# Recognition of an acidic helix by an antibody Fv

The target is a polymerase nucleotidyl transferase domain-containing protein from Clostridia: MAGTTAQERLTSVLRDFKRGVEEIYGHRLKRIVLYGSHARGDAREDSDVDILLILGDPVNSADERAKLSELILELCLEHDVVLSVLPIGESTYATGKQPFLRNVRREGVVVA

The starting antibody Fv: VH: QVQLVESGGGVVQPGRSLRLSCAASGFTFSDYAMHWVRQAPGKGLEWVAIIRRRENQKYYADSVKGRFTISRDNSKNTLHLQMNSLRAEDTAIYYCARNGSYSSDGSSAARFEVWGQGTTVTVSS VL: QSVLTQPPSVSEAPRQRVTISCSGSSSNDGFRRVNWYQQFPGKAPKLLIYYNDKRASGVSDRFSGSKSGTSASLAISGLQSEDEAYYYCAAIDVSQRGFVFGGGTKLTVL

Co-folded model of the target and the binder:
Amino acid sequence: MAGTTAQERLTSVLRDFKRGVEEIYGHRLKRIVLYGSHARGDAREDSDVDILLILGDPVNSADERAKLSELILELCLEHDVVLSVLPIGESTYATGKQPFLRNVRREGVVVA
Amino acid sequence: QVQLVESGGGVVQPGRSLRLSCAASGFTFSDYAMHWVRQAPGKGLEWVAIIRRRENQKYYADSVKGRFTISRDNSKNTLHLQMNSLRAEDTAIYYCARNGSYSSDGSSAARFEVWGQGTTVTVSS
Amino acid sequence: QSVLTQPPSVSEAPRQRVTISCSGSSSNDGFRRVNWYQQFPGKAPKLLIYYNDKRASGVSDRFSGSKSGTSASLAISGLQSEDEAYYYCAAIDVSQRGFVFGGGTKLTVL
């Protein structure tokens, strides 16, 4: 089942997202992590693509979402997906102890 | 054979409503986002609306937002456009269009790959 | 509001090459994928080019697309009388959360 429509869509959206955030952030881009059902391998066809975007500090979530909004919308329309992006600071990702962050570090798939 | 067939066009007075339908065949309808695109007499193409594979993911051109509703019935392989508060500038041929397929080259699906032949809506007093 | 600008008309002699331009706004920072459509009078549009430069199935290699910055081009080589039609570019319009067409270009083969 390699190369299914769902897997091809996931690969394409992640490639385009990576390129887009590299252009927006440059050296501030530290890591891109896929999490949620797509990372676990139990995604449905219509599951959200959940992304944790690790950026150089400082990070204000609202400001970063504003910078990303056009990229996210374009990719959602281009690839027919729901793309959910959570920006966080590098120090928060490295040292955060919240259950969510522990789960992402354990189960996430590093894209870049 | 992939086919889209529109119906429901006609002549109506301004302020009235009309419902267009598009019957799809020859492909798995539920796998594709669907569009309406219109063309006024002697004018260019205008995108009207998209409904993505899930019915709750809909977007509209500014010119029709609040007046038109796109919907789909995947069990009947049909796409619909409910057009309320019709205006003279809504006079056009309305085309049903299917989004593109993904391919192994990783290109996007965002294109109008299959078109119906259109149905004509005339809004006049 | 995003706008795709095309010349209203172009003309060229048979067997020659013609290009049709499509210019977008700067808000299309490298992610706008331009598609091209051909329309004969009284007929539905037909997809020619997608993703800037990929030919749709069954489209002659006389048709090609390109994109540089906010500008895209459709080129038609070896012009034939049956190429006489309207040509439209289209792209995602983030301002509407949807799509936009250019105004269309009428190609006349002299």

The site centers on a target helix bearing Glu70, Glu74 and Glu78 alongside Leu73, Leu77 and His79. It extends to a helical stretch containing Arg9, Ser12, Arg15 and Asp16, and to loops carrying Glu45, Asp46 and Asp80. Antibody residues are marked VH or VL and numbered sequentially along each chain; unmarked residues belong to the target.

All structures here are computer models, and every effect on binding is predicted from them rather than measured.

## CDR-H3 and the VL loops along the glutamates

The first step, VH Ala110His, is disfavored by the calculation. Alanine lies against Glu78 and shares a main-chain hydrogen bond with it, whereas histidine only grazes that residue. The VL Arg33 salt bridge to Glu78 and the VH Gly106 hydrogen bond to Arg15 also disappear, suggesting that the bulky ring unseats the loop.

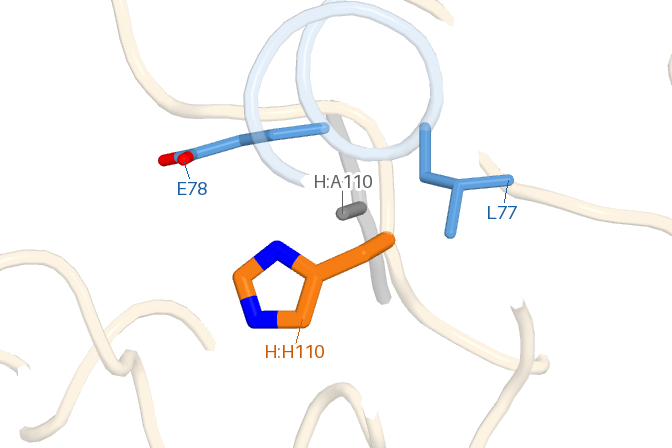
VH Ala110His near Leu77 and Glu78, with the old side chain gray, the new one orange and target residues blue. Dashes in these pictures mark polar contacts in a single prediction; only those that persist from model to model count as bonds in the text.

VL Phe31Thr leaves the prediction about level, and the starting design stands. Phenylalanine rests against Gly20, Leu71 and Glu74, while threonine hydrogen-bonds to Glu74. The polar contact may compensate for the lost aromatic packing.

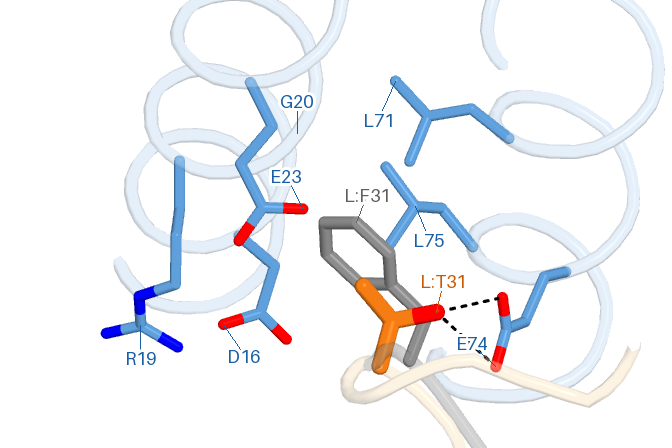
VL Phe31Thr with surrounding target residues, including Gly20, Leu71 and Glu74.

With VL Val94Asp, the Fv is less likely to bind, by the model. Valine lies against Glu70 and Glu74, so aspartate brings a negative charge close to both, and repulsion is the probable cost. Elsewhere, VH Tyr59 gains contact with Leu73, but VH Gly106 loses its bond to Arg15.

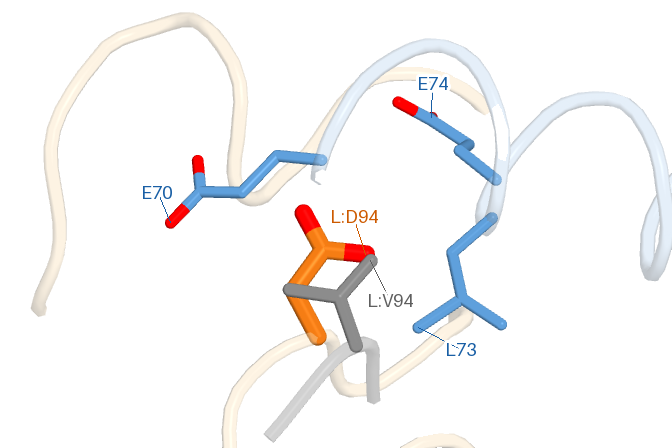
VL Val94Asp beside Glu70, Leu73 and Glu74.

## Around Leu77 and Glu78

VH Tyr59Phe makes little difference to the calculation and is not retained. Either ring meets Leu77, so the tyrosine hydroxyl appears dispensable.

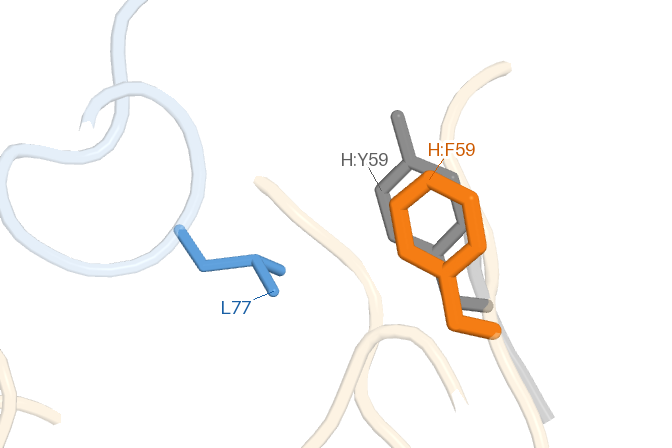
VH Tyr59Phe next to Leu77.

VH Ser108Val comes out behind the starting design in the prediction. Serine sits against Glu78, but with valine the model cannot place the Fv with confidence. A branched, nonpolar side chain may fit poorly beside the carboxylate, although there are no reliable contacts to confirm this.

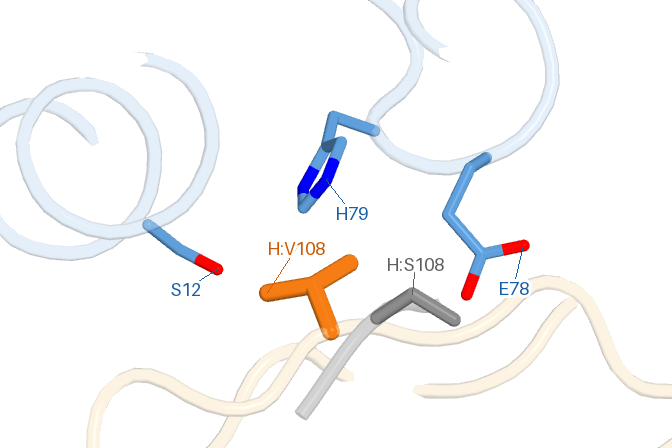
VH Ser108Val near Ser12, Glu78 and His79.

## CDR-L1 and CDR-H2 on the central helix

The calculation favors VL Asp29Lys, which becomes the best design so far and the basis for the next step. Aspartate has no persistent contact with the target, and lysine only brushes Glu70 and Glu74. The gain is plausibly electrostatic, since a positive charge replaces a negative one near an acidic surface. VH Tyr102 also gains contact with Glu8.

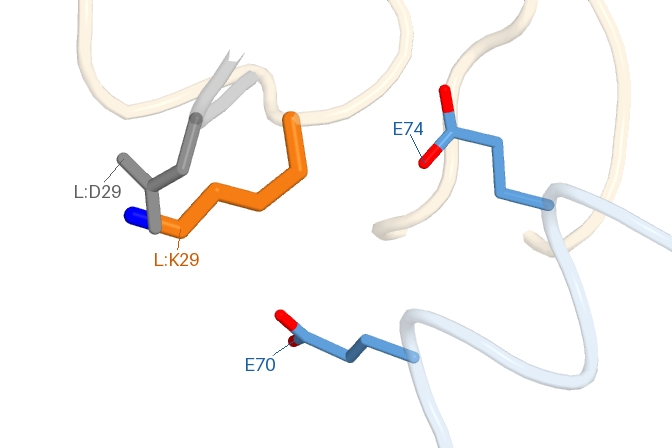
VL Asp29Lys with Glu70 and Glu74.

Added to this design, VH Tyr59Arg makes binding less likely, by the model. Tyrosine here covers both Leu73 and Leu77, while arginine finds no lasting partner. VH Arg54 also loses a salt bridge to Asp48, and VH Tyr102 loses contact with Glu8 and Ser12. Although much of the site is acidic, this patch apparently suits a ring better than a charge.

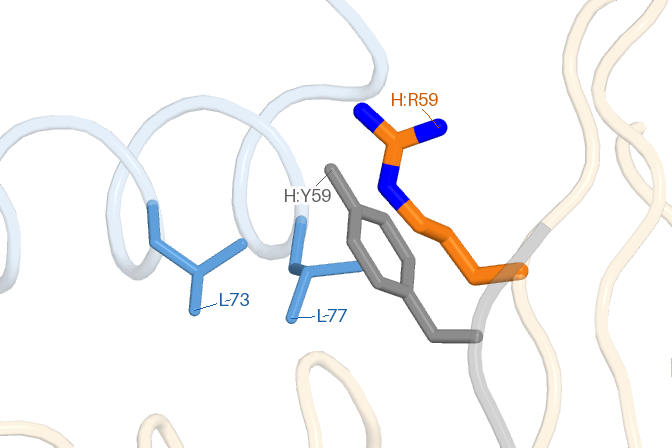
VH Tyr59Arg beside Leu73 and Leu77.

VL Arg32Tyr also falls behind in the prediction. Arginine forms a salt bridge with Glu74, which the neutral tyrosine scarcely reaches, and VH Tyr102 loses its Glu8 contact. The missing charge pair is the simplest explanation.

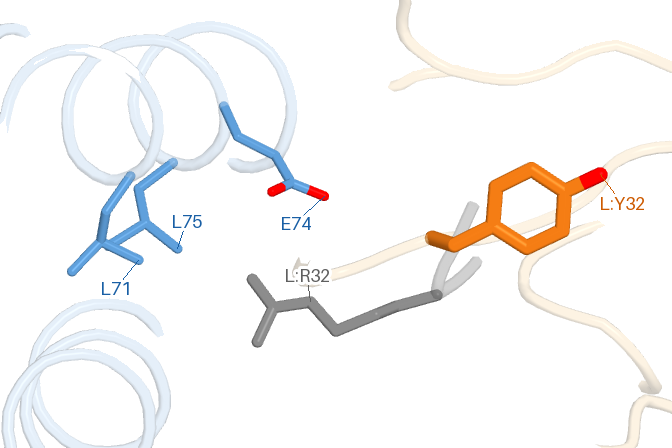
VL Arg32Tyr near Leu71, Glu74 and Leu75.

VH Tyr59Phe, now tried alongside VL Lys29, is again about neutral in the calculation, and tyrosine stays. Phenylalanine preserves the contacts with Leu73 and Leu77, reinforcing the inference that the ring does the work.

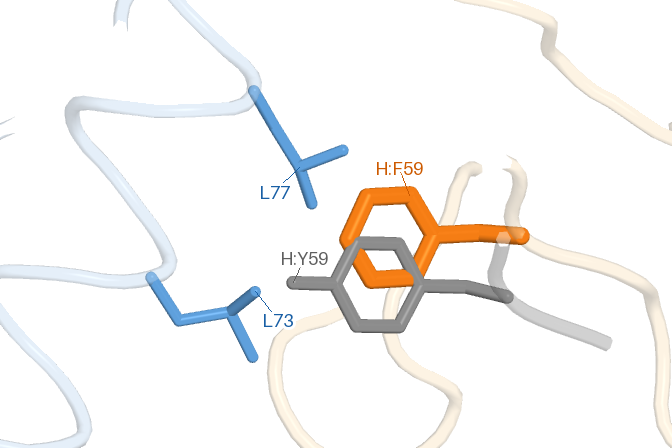
VH Tyr59Phe with Leu73 and Leu77.

## CDR-H3 at the end of the helix

VH Ala110Ser is disfavored by the calculation relative to the best design so far. Serine still lies against Glu78, but the main-chain hydrogen bond is gone. Both histidine and serine lose this bond, so size alone is an unlikely explanation. Alanine's small, nonpolar side chain may best allow the backbones to meet.

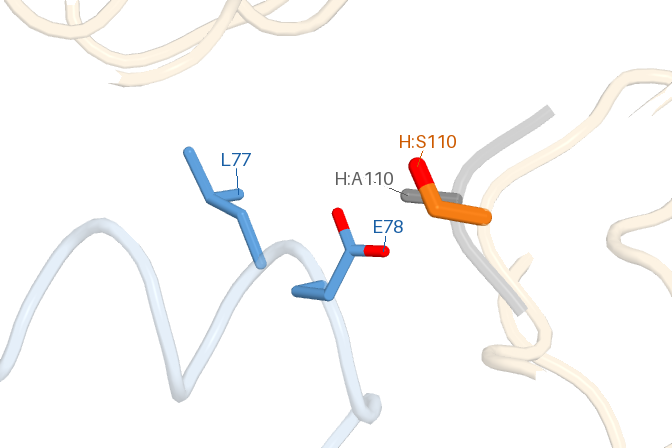
VH Ala110Ser beside Leu77 and Glu78.

VH Ala109Pro comes out ahead in the prediction and joins VL Lys29 in the best design so far. Proline, which has no amide hydrogen, gives up alanine's main-chain hydrogen bond with Glu78 and settles against His79. VH Ser108 now meets His79 too, while VH Tyr102 loses contact with Ser12. The new packing, perhaps helped by a stiffer loop, seems to outweigh these losses.

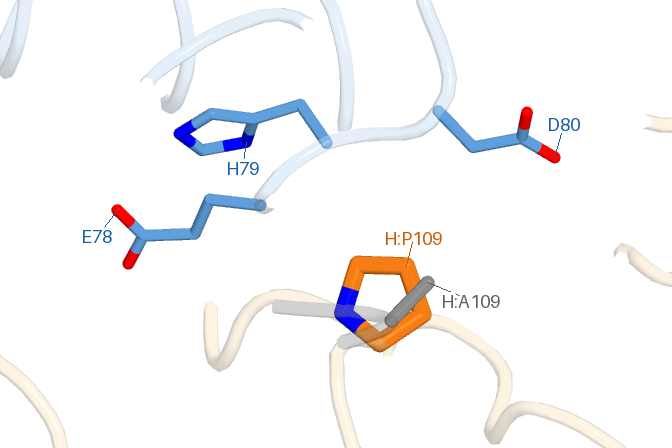
VH Ala109Pro near Glu78, His79 and Asp80.

## CDR-H2 and CDR-H1 around Asp80

VH Arg52Met makes the Fv more likely to bind, by the model, and is carried forward as the best design so far. Arginine pairs with Asp80 in the starting design, but by this step it instead lies against Val81 and Val82 and hydrogen-bonds to the Val81 backbone. Methionine nestles against Leu77 and Asp80. In addition, VH Arg53 gains a main-chain hydrogen bond to Asp80, and VH Arg54 and VH Gln57 reach Val82. Replacing a charge that no longer has a salt bridge with a flexible, nonpolar side chain may let the whole loop sit closer.

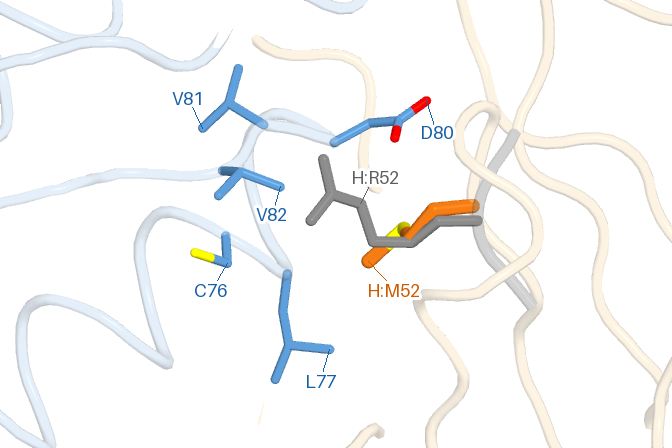
VH Arg52Met among Cys76, Leu77, Asp80, Val81 and Val82.

On this background, VH Ala33Gly neither gains nor loses appreciably in the prediction and is set aside. Alanine makes only marginal contact with Asp80, whereas glycine hydrogen-bonds to it through the main chain. Added flexibility might offset the new bond.

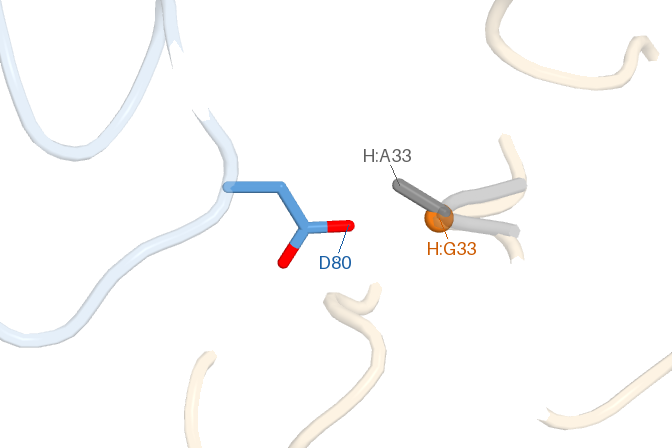
VH Ala33Gly next to Asp80.

The calculation is similarly indifferent to VH Ile50Asn, which is not kept. Both side chains only skim Leu77, and the loss of contact between VL Phe99 and that leucine has no evident cost.

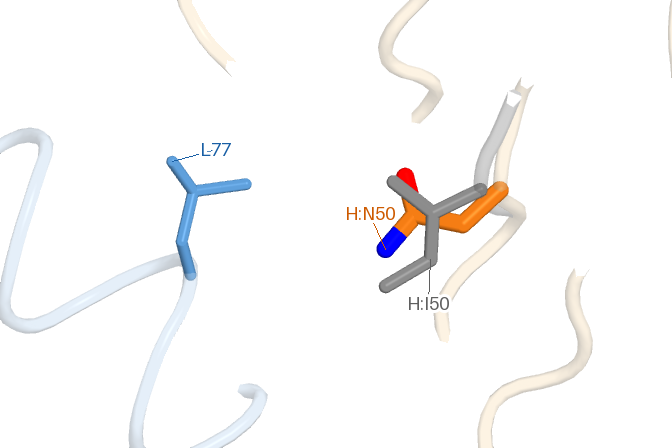
VH Ile50Asn near Leu77.

VH Asp31Asn leaves predicted binding essentially unchanged, so aspartate remains. Neither residue engages the target consistently, which may explain why removing this negative charge brings no benefit. VH Tyr102 loses a contact with Ser12, to little apparent effect.

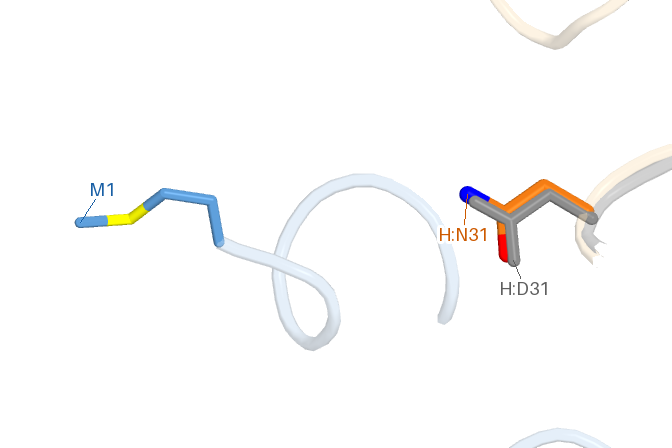
VH Asp31Asn with the target's Met1.

## The interface as a whole

The best design overall combines VL Asp29Lys with VH Arg52Met/Ala109Pro. It comes out far ahead of the starting design in the prediction, and its interface is modelled with confidence.

Its sequence: VH: QVQLVESGGGVVQPGRSLRLSCAASGFTFSDYAMHWVRQAPGKGLEWVAIIMRRENQKYYADSVKGRFTISRDNSKNTLHLQMNSLRAEDTAIYYCARNGSYSSDGSSPARFEVWGQGTTVTVSS VL: QSVLTQPPSVSEAPRQRVTISCSGSSSNKGFRRVNWYQQFPGKAPKLLIYYNDKRASGVSDRFSGSKSGTSASLAISGLQSEDEAYYYCAAIDVSQRGFVFGGGTKLTVL

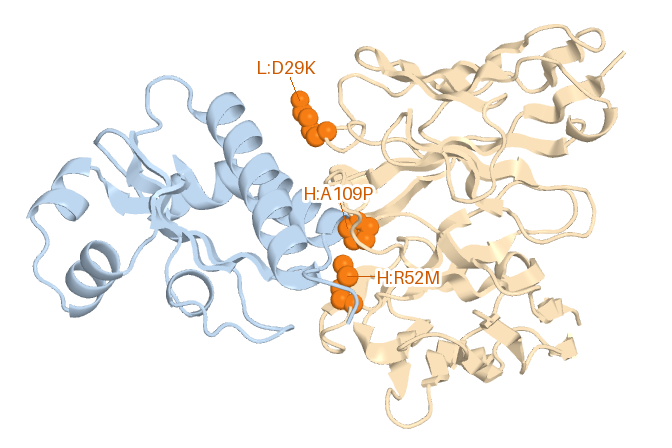
The final complex, with the target pale blue, the Fv pale orange and side chains that differ from the start shown as orange spheres.

The predictions favor positive charge facing the target's carboxylates. VL Arg32 pairs with Glu23 and Glu74, and lysine is preferred to aspartate at VL 29. VL Arg33 pairs with Asp16 and Glu78, VH Arg53 with Glu45 and Asp80, and VH Arg54 with Asp48, although these arginines are not varied here.

Around Leu73 and Leu77, the predictions favor uncharged packing: tyrosine or phenylalanine at VH 59 and methionine at VH 52, with VL Ile92 alongside. At Glu78 and His79, they favor a compact CDR-H3 segment of VH Ser108, Pro109 and Ala110, which keeps the main-chain bond from VH 110. The unvaried VH Tyr102 and Gly106 extend this loop's contacts to the Ser12 helix.

By the same calculations, the things to avoid are negative charge near Glu70 and Glu74, loss of the VL Arg32 salt bridge, arginine over the leucines, valine at VH 108, and histidine or serine at VH 110.